# Changing an antibody Fv against an NFACT domain

The target is the NFACT RNA-binding domain-containing protein of Candidatus Protochlamydia amoebophila.

Target sequence: MSSSKSCRTITKKQLPYREFLSSTNTKIWVGKNDKGNDWMTFALAKGSDWWLHTQDVPGSHIVIRTKKGQDPDEETLADAMQLALYNSKAKVRQEAEICMTQRKYLSRMGKNQLGKVQISKHRSVWIRFDLERYQAILKRQKLTNN

Starting heavy (HC) and light (LC) variable domains, each numbered sequentially: VH: QVQLVQSGAEVKKPGSSVKVSCKASGGSLTNNVISWVRQAPGQGLEWMGWIVIGNGKTNYAQKFQGRVIITADESSNTAYMELNSLKSEDTAVYYCAKSGPLMKSPSSIFHKHGLSIWGQGTMVTVSS VL: DIVLTQTPLSLPVSLGDQASISCRSSQSLLDSDGDTFLHWYLQKPGQSPKLLIYKVSNRKSGVPDRFSGSGSGTDFTLKISRVEAEDLGVYFCSQISQDGRFTFGAGTKLELK

Predicted structure:
Amino acid sequence: MSSSKSCRTITKKQLPYREFLSSTNTKIWVGKNDKGNDWMTFALAKGSDWWLHTQDVPGSHIVIRTKKGQDPDEETLADAMQLALYNSKAKVRQEAEICMTQRKYLSRMGKNQLGKVQISKHRSVWIRFDLERYQAILKRQKLTNN
Amino acid sequence: QVQLVQSGAEVKKPGSSVKVSCKASGGSLTNNVISWVRQAPGQGLEWMGWIVIGNGKTNYAQKFQGRVIITADESSNTAYMELNSLKSEDTAVYYCAKSGPLMKSPSSIFHKHGLSIWGQGTMVTVSS
Amino acid sequence: DIVLTQTPLSLPVSLGDQASISCRSSQSLLDSDGDTFLHWYLQKPGQSPKLLIYKVSNRKSGVPDRFSGSGSGTDFTLKISRVEAEDLGVYFCSQISQDGRFTFGAGTKLELK
Repeated sequence: MSSSKSCRTITKKQLPYREFLSSTNTKIWVGKNDKGNDWMTFALAKGSDWWLHTQDVPGSHIVIRTKKGQDPDEETLADAMQLALYNSKAKVRQEAEICMTQRKYLSRMGKNQLGKVQISKHRSVWIRFDLERYQAILKRQKLTNN
Repeated sequence: QVQLVQSGAEVKKPGSSVKVSCKASGGSLTNNVISWVRQAPGQGLEWMGWIVIGNGKTNYAQKFQGRVIITADESSNTAYMELNSLKSEDTAVYYCAKSGPLMKSPSSIFHKHGLSIWGQGTMVTVSS
Repeated sequence: DIVLTQTPLSLPVSLGDQASISCRSSQSLLDSDGDTFLHWYLQKPGQSPKLLIYKVSNRKSGVPDRFSGSGSGTDFTLKISRVEAEDLGVYFCSQISQDGRFTFGAGTKLELK
């Protein structure tokens, strides 16, 4: 049963994601849990937005809020990949293969498999944890949250 | 912002070797790719090869295969290009340049954003 | 190797002119994923090259919107809507093949009449 939630104040803790800024001021979303991943990816993200996740390892969905007609810049991709690694089970190994694609190439695995996706095409990249970059991401978030 | 600072100009004799350094500052080279590109006086740009920082994977242009060795020292945040058996035709400015990680799909390997940061260049003169 | 042919090799302009530079590849640059890794660089006199445009039409951060890139397949164009003095120099297109090898066009020198 769908419901209308008019006149309610929605706080940051009610959002299905945490929001970060790349070094070039592009928004990056990190899903909070399986339900949040599904809502963020399939209800809130647009088809041209980029989606990242660790390959074959449980973790959060990462969404880059892509401007229409533009690909994410190199720095934004690097920041998003660090967020994908840190918010996954691969964090302990400090390295992972990161799968990435546009939202429009994703579909749900099934009705009751929240956060599970089918990917029609993607790219991947092997990365290692970059502490300096990750610390800079966290610093930028603190400055924007007051 | 990462900055790339290269070693100074060199004058070499034919048959000798040169090793140019490329040190990053203002950020880590972790996960990045360093390419080497040269430019003879009055000429265009010629790609020589690249190295993936971290795993050491390299790719060399066919023209330089067997003469060029590209290496990196992650602890010093520095990449190196060594060119052996120098000829007068090797007189050029040698640039290092950074791109993001190699991306792959089932069918291809590519640099999504090109060479985003360049060093200042190193003039290598080969003369008798 | 993929050959990139730039035309013209020299482009004399007056400040304020629109400029258009062509880059043609010897084979299609459209990959199996629908992407094209064709990039544009500017080298000002005495300087290192600088990336202007990546993946055909994406401006690097800090590049003015008077620069635009377009094209597909084998034919690509860089346009400058109103040339300024700081835009003078040599423009290079480049591509990366599926096996990770770069090639560059020969360059187009944008210079005052």

All structures and binding outcomes here are predictions, with no measurements behind them.

## Step 1: HC S28→A and S99→D

Problem: HC S28 in CDR-H1 grazes target D130 and E132, and HC S99 in CDR-H3 grazes target E74. How do alanine and aspartate fare against the starting design?

Solution: The pair is predicted to destabilize the complex, so the starting design remains the current lead. Contacts stay marginal and explain little, though the aspartate may repel target E74.

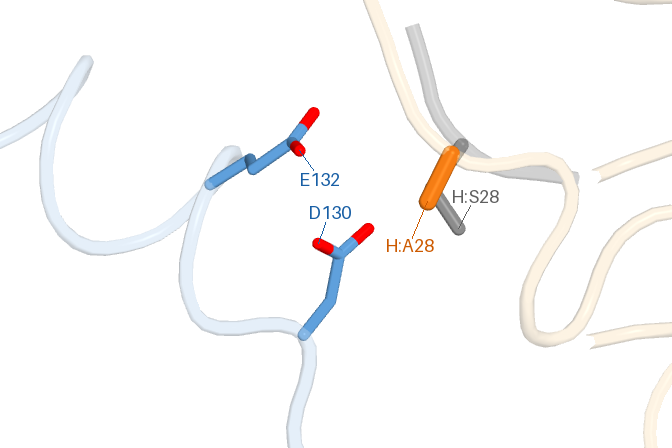
HC S28→A near target D130 and E132, with the old side chain gray, the new one orange and target residues blue. Dashes in these pictures mark polar contacts in a single prediction; the text goes by what most predictions agree on, which may be fewer bonds.

## Step 2: HC P101→V and L102→V

Problem: In CDR-H3, P101 rests against target M81 and V125, while L102 skims target S124 and V125. What do two valines do?

Solution: Predicted binding is about the same, and neither is kept. HC V101 retains both partners, V102 only brushes target V125, and HC T30 gains contact with target R128. Valine apparently covers this nonpolar patch as well as proline.

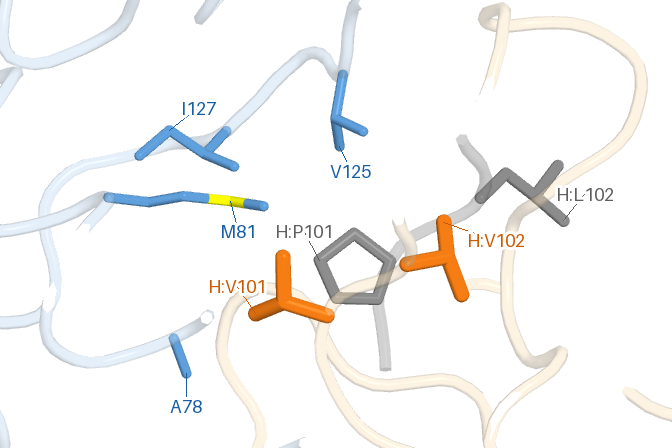
HC P101→V and L102→V beside target M81 and V125.

## Step 3: HC M103→L and K112→F

Problem: In CDR-H3, M103 lies against target M100 and R123, while K112 forms a salt bridge with target D71 and touches L77. What follows from leucine and phenylalanine here?

Solution: This variant is expected to be a stronger binder and becomes the current lead. HC L103 contacts target M100 and V125, while F112 finds no lasting partner. Better nonpolar packing may outweigh the lost salt bridge, but neither change is tested alone.

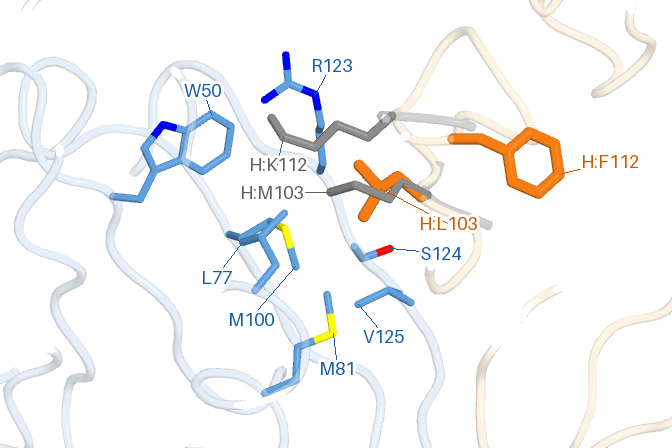
HC M103→L and K112→F among target W50, L77, M100 and V125.

## Step 4: HC K98→I and S116→N

Problem: Both CDR-H3 residues hold target E74, on a helix: K98 by a salt bridge, S116 by a hydrogen bond. How do isoleucine and asparagine compare?

Solution: The variant is predicted to bind more weakly and is dropped. HC N116 keeps the hydrogen bond and LC F37 reaches target R123, but HC I98 loses touch with the target. Removing the glutamate's positive partner is a likely cost.

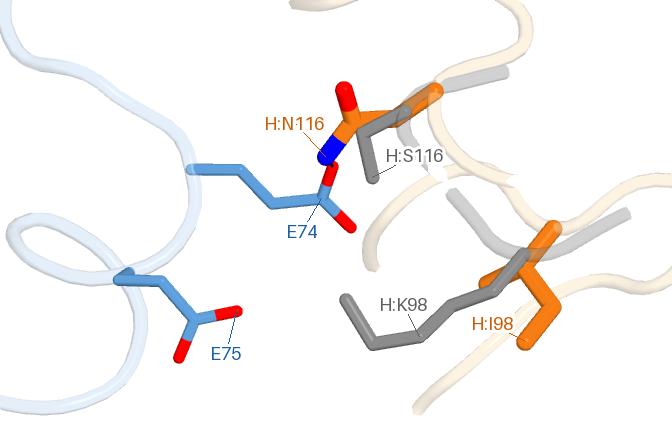
HC K98→I and S116→N near target E74 and E75.

## Step 5: HC T30→Q and S116→Q

Problem: T30 in CDR-H1 touches target D130, and HC S116 hydrogen-bonds to target E74. What happens with glutamine at both?

Solution: The combination is computed to be unfavorable and is set aside. HC Q30 touches target R128 as well as D130, but HC Q116 meets target E74 without a hydrogen bond. Glutamine may be too long to reproduce serine's geometry.

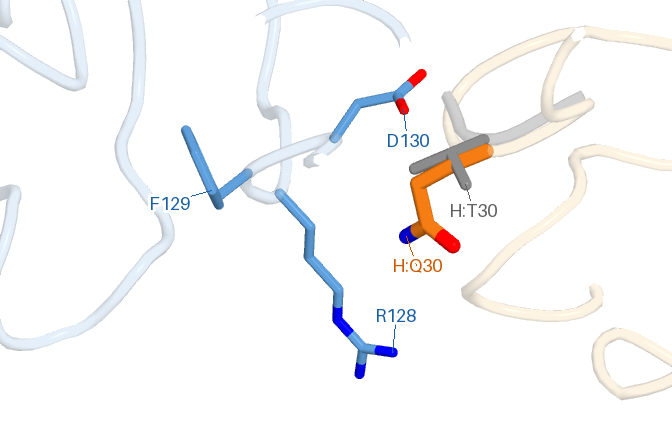
HC T30→Q beside target R128 and D130.

## Step 6: LC I96→E

Problem: I96 in CDR-L3 has no persistent contact with the target. Does a glutamate here matter?

Solution: It is predicted to stabilize the complex and joins the current lead. LC E96 makes no persistent contact either, so contacts do not explain the gain. An effect on loop shape or long-range electrostatics is possible.

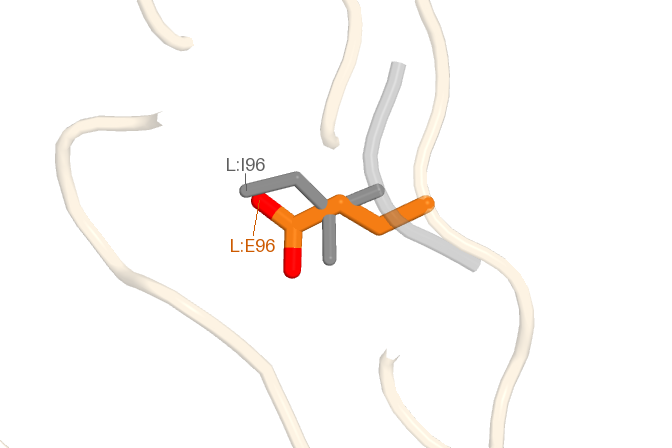
LC I96→E, with no target residue close enough to draw.

## Step 7: HC S99→G and K104→I

Problem: HC S99 grazes target E74. K104, also in CDR-H3, forms a salt bridge with target E97 and a backbone-to-backbone hydrogen bond with target S124. What do glycine and isoleucine bring?

Solution: A weaker binder is expected, and both are discarded. HC I104 keeps the backbone bond but cannot form the salt bridge, while G99 still grazes target E74. The lost charge or a more flexible loop could be responsible.

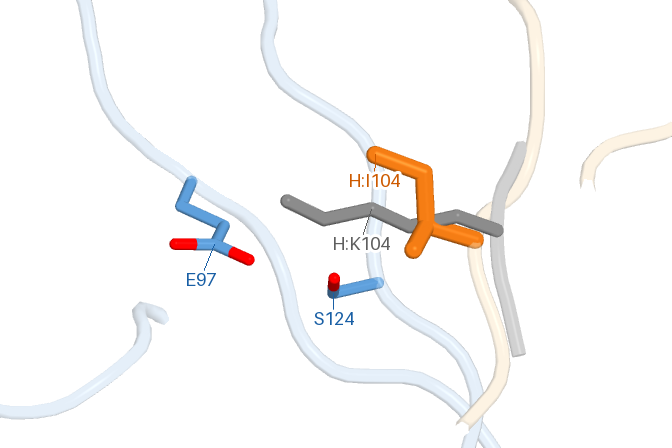
HC K104→I beside target E97 and S124.

## Step 8: HC L103→Y

Problem: HC L103 sits against M100 and V125 on the target's strands. How does tyrosine compare?

Solution: The change is computed to be roughly neutral, so leucine stays. HC Y103 has the same partners, and HC P101 picks up target V125. The site seems to have room for a ring, though this one offers no clear advantage.

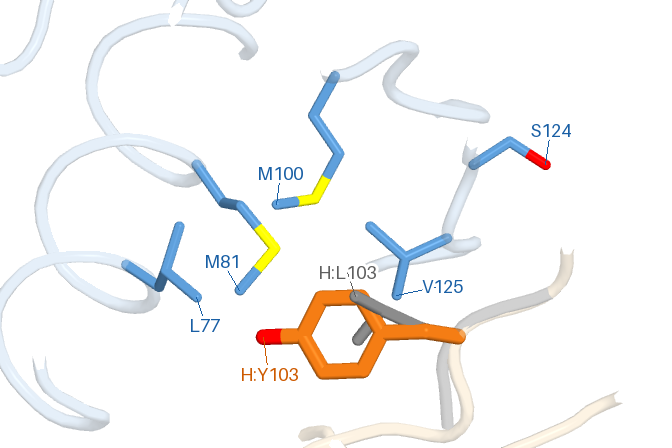
HC L103→Y among target L77, M81, M100 and V125.

## Step 9: HC G54→I and L103→F

Problem: G54 in CDR-H2 scarcely reaches target R128, and HC L103 contacts target M100 and V125. What comes of isoleucine and phenylalanine?

Solution: This design is predicted to bind more tightly and becomes the current lead. HC I54 covers target strand residues W126, I127 and R128, while HC F103 adds target helix residues L77 and M81. HC P101 gains target V125, and HC T30 shifts from target D130 to R128. Burying more nonpolar surface probably helps, although the two contributions cannot be separated.

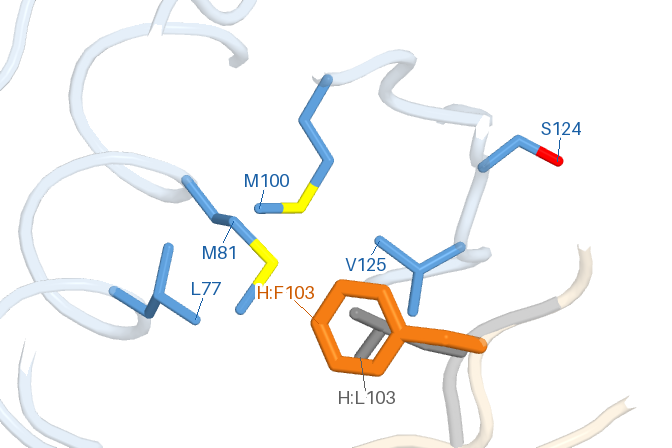
HC L103→F among target L77, M81, M100 and V125.

## Step 10: LC Y54→T

Problem: LC framework residue Y54 hydrogen-bonds to the backbone of target loop residue P72. What does threonine do?

Solution: Predicted stability hardly moves, and tyrosine stays. The shorter LC T54 loses contact with the target, suggesting that this hydrogen bond contributes little.

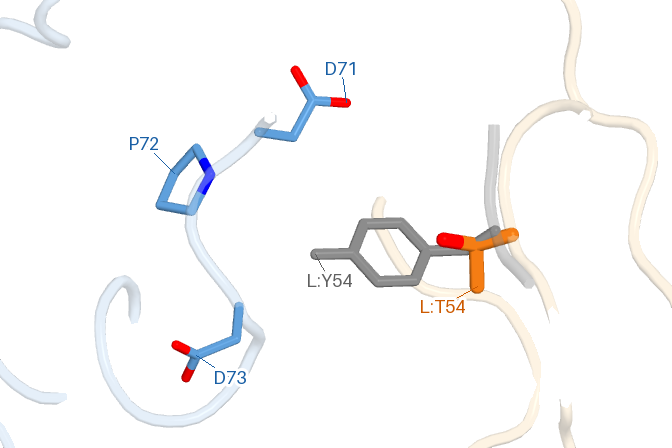
LC Y54→T near target D71, P72 and D73.

## Step 11: HC N31→I and I54→L

Problem: N31 in CDR-H1 touches target I127 and R128 and hydrogen-bonds to the latter's backbone. HC I54 covers target W126 through R128. How do isoleucine and leucine fare?

Solution: Together they are predicted to destabilize the complex and are not kept. HC I31 touches only target I127, HC L54 loses that residue, and HC P101 loses target M81 and I127. The missing hydrogen bond and looser packing could both contribute.

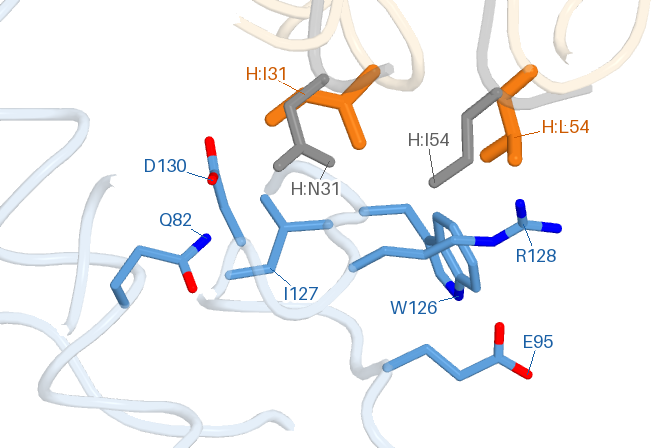
HC N31→I and I54→L along target W126, I127 and R128.

## Step 12: HC F110→T and H113→L

Problem: In CDR-H3, F110 leans on target R123. H113 hydrogen-bonds to the backbone of target P72 and E74 and touches D73, E74 and L77. What is the effect of threonine and leucine?

Solution: Binding is expected to be similar, and the current lead stands. HC T110 just brushes target R123, and HC L113 keeps only packing against target D73 and E74. HC P101, K104 and F112 lose target I127, E97 and D71, respectively. Target R123 may supply compensation, gaining contact with HC F103, a hydrogen bond with HC S108 and a salt bridge with LC D31.

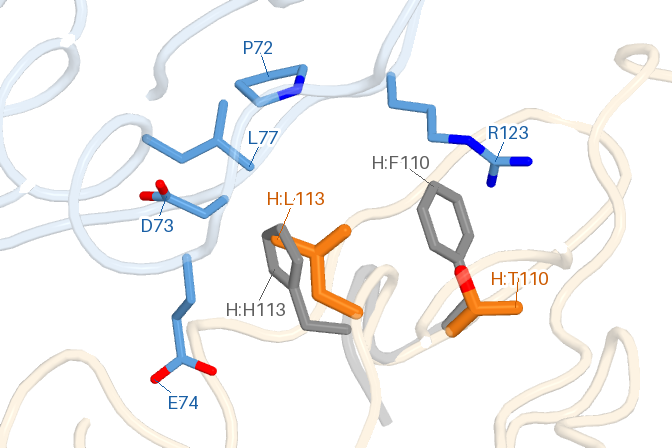
HC F110→T and H113→L near target D73, E74, L77 and R123.

## Step 13: LC Y54→R and K55→I

Problem: LC Y54 bonds to the backbone of target P72, and K55 in CDR-L2 forms a salt bridge with target D71. What happens with arginine and isoleucine?

Solution: The pair is computed to make little difference and is not adopted. LC R54 takes over the salt bridge, while I55 only skims target D71. Either position can apparently supply the positive charge.

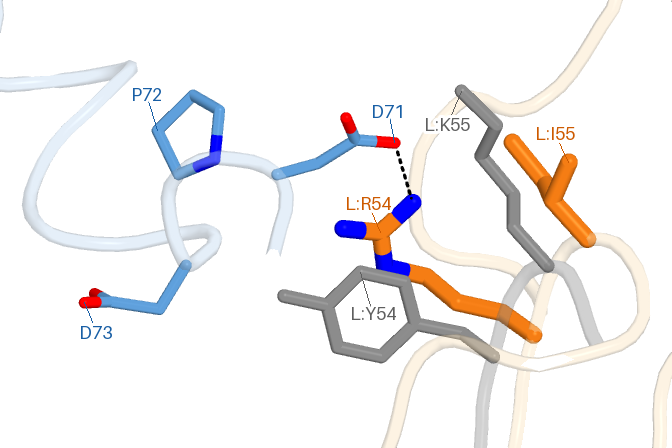
LC Y54→R and K55→I beside target D71 and P72.

## Step 14: HC F110→W and H113→F

Problem: HC F110 rests on target R123, while HC H113 grips the target's P72 to E74 stretch and touches L77. How do tryptophan and phenylalanine compare?

Solution: Weaker binding is predicted, so both are dropped. HC W110 has no stable contact, and HC F113 retains only target L77. HC I54, K104 and F112 also lose target W126, E97 and W50, respectively. Step 12 gave up the same histidine bonds without a predicted penalty, so bulk or the lack of compensating contacts may matter here.

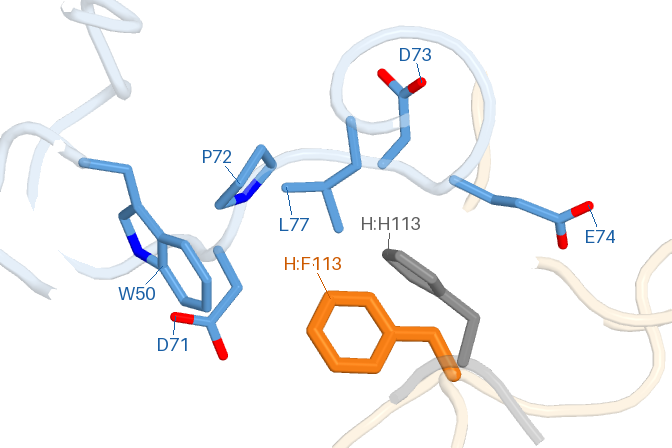
HC H113→F near target P72, D73, E74 and L77.

## Step 15: HC I54→F and LC D33→N

Problem: HC I54 covers target W126 through R128, and D33 in CDR-L1 bonds through its backbone to target K121. What do phenylalanine and asparagine do?

Solution: The variant is predicted to bind about as tightly and is not kept. HC F54 holds target W126 and R128 but loses I127. LC N33 touches target K121 and hydrogen-bonds to the backbone of H122. These look like roughly even trades.

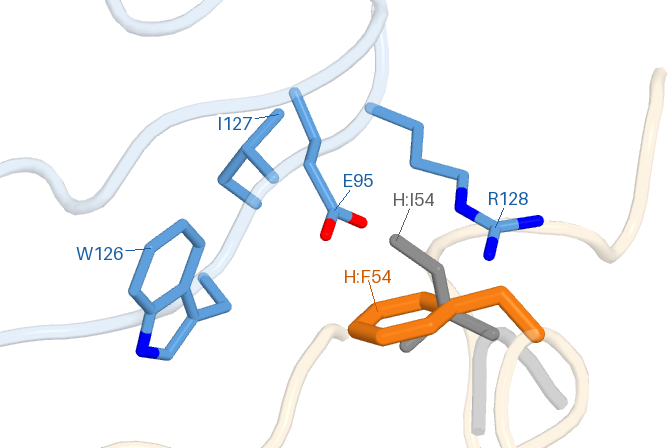
HC I54→F beside target W126, I127 and R128.

## Step 16: HC N31→Q and L102→F

Problem: HC N31 touches target I127 and R128 and bonds to the R128 backbone, while HC L102 skims target S124 and V125. What follows when both side chains grow?

Solution: This variant is expected to be a much weaker binder and is discarded. HC Q31 keeps the hydrogen bond but stops packing against target R128, and HC F102 remains marginal. HC P101 and F112 lose target I127 and D71, respectively, while HC I54 gains a backbone bond to target R128. These shifts hardly explain so large a drop; crowding within the binder is one possibility.

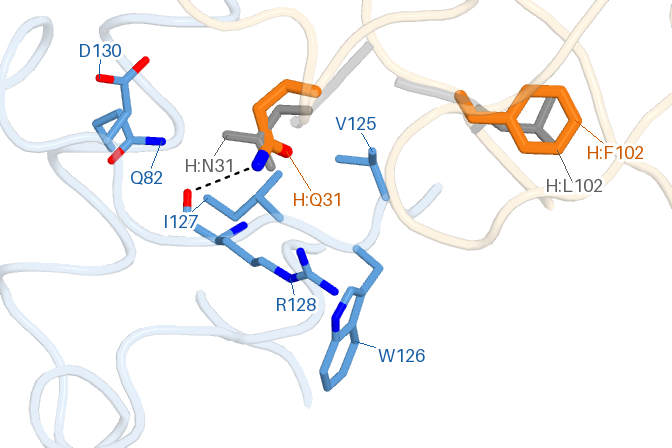
HC N31→Q and L102→F near target V125, I127 and R128.

## Step 17: HC I54→Y and LC D35→Q

Problem: HC I54 lies along target W126 through R128, and D35 in CDR-L1 forms a salt bridge with target R123. How do tyrosine and glutamine fare?

Solution: Predicted binding is essentially unchanged, and the current lead stays. HC Y54 touches target W126 and R128 and bonds to the W126 backbone, while LC Q35 hydrogen-bonds to target R123. The new bonds may offset the lost salt bridge and target I127 contact.

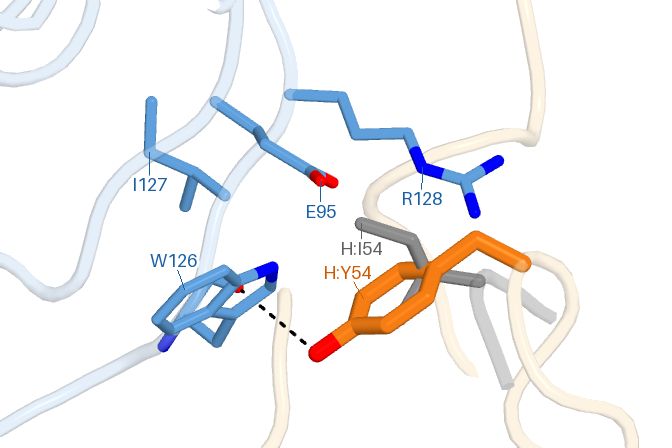
HC I54→Y beside target W126, I127 and R128.

## The resulting design

The best design carries HC G54→I, M103→F and K112→F, plus LC I96→E. It is predicted to bind far more tightly than the start, with a confidently modelled interface in which HC F112 now contacts target W50, D71, P72 and L77.

Final sequence: VH: QVQLVQSGAEVKKPGSSVKVSCKASGGSLTNNVISWVRQAPGQGLEWMGWIVIINGKTNYAQKFQGRVIITADESSNTAYMELNSLKSEDTAVYYCAKSGPLFKSPSSIFHFHGLSIWGQGTMVTVSS VL: DIVLTQTPLSLPVSLGDQASISCRSSQSLLDSDGDTFLHWYLQKPGQSPKLLIYKVSNRKSGVPDRFSGSGSGTDFTLKISRVEAEDLGVYFCSQESQDGRFTFGAGTKLELK

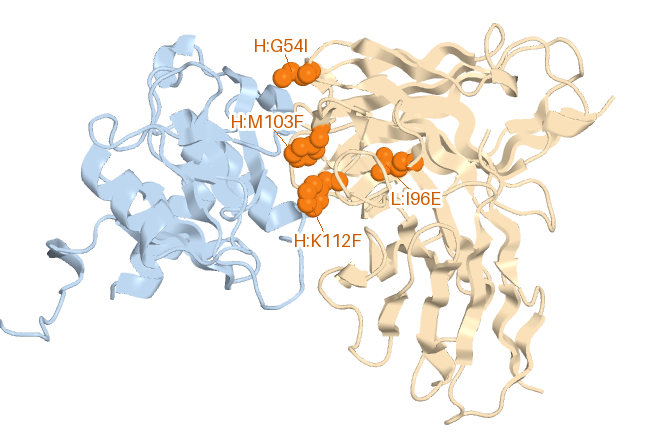
The final complex, with the target pale blue, the binder pale orange and side chains that differ from the start as orange spheres.

## What this target wants

The predictions favor nonpolar coverage of target L77, M81, M100 and V125, supplied by HC F103 with help from P101, and an aromatic HC F112 beside target W50. Along target W126 through R128, they favor a substantial side chain at HC 54, where isoleucine serves and aromatics appear tolerated, together with asparagine at HC 31.

Around that core, they favor keeping HC K98 and S116 on target E74, HC K104 near target E97, and a positive charge at LC 54 or 55 for target D71. Target R123 accepts varied partners. Glutamate at LC 96 is favored despite making no steady contact.

The predictions argue against stripping target E74 of its polar partners, placing an acid at HC 99, or enlarging HC 31 with 102 or HC 110 with 113. Each warning comes from paired changes, so the cost of any single one remains uncertain.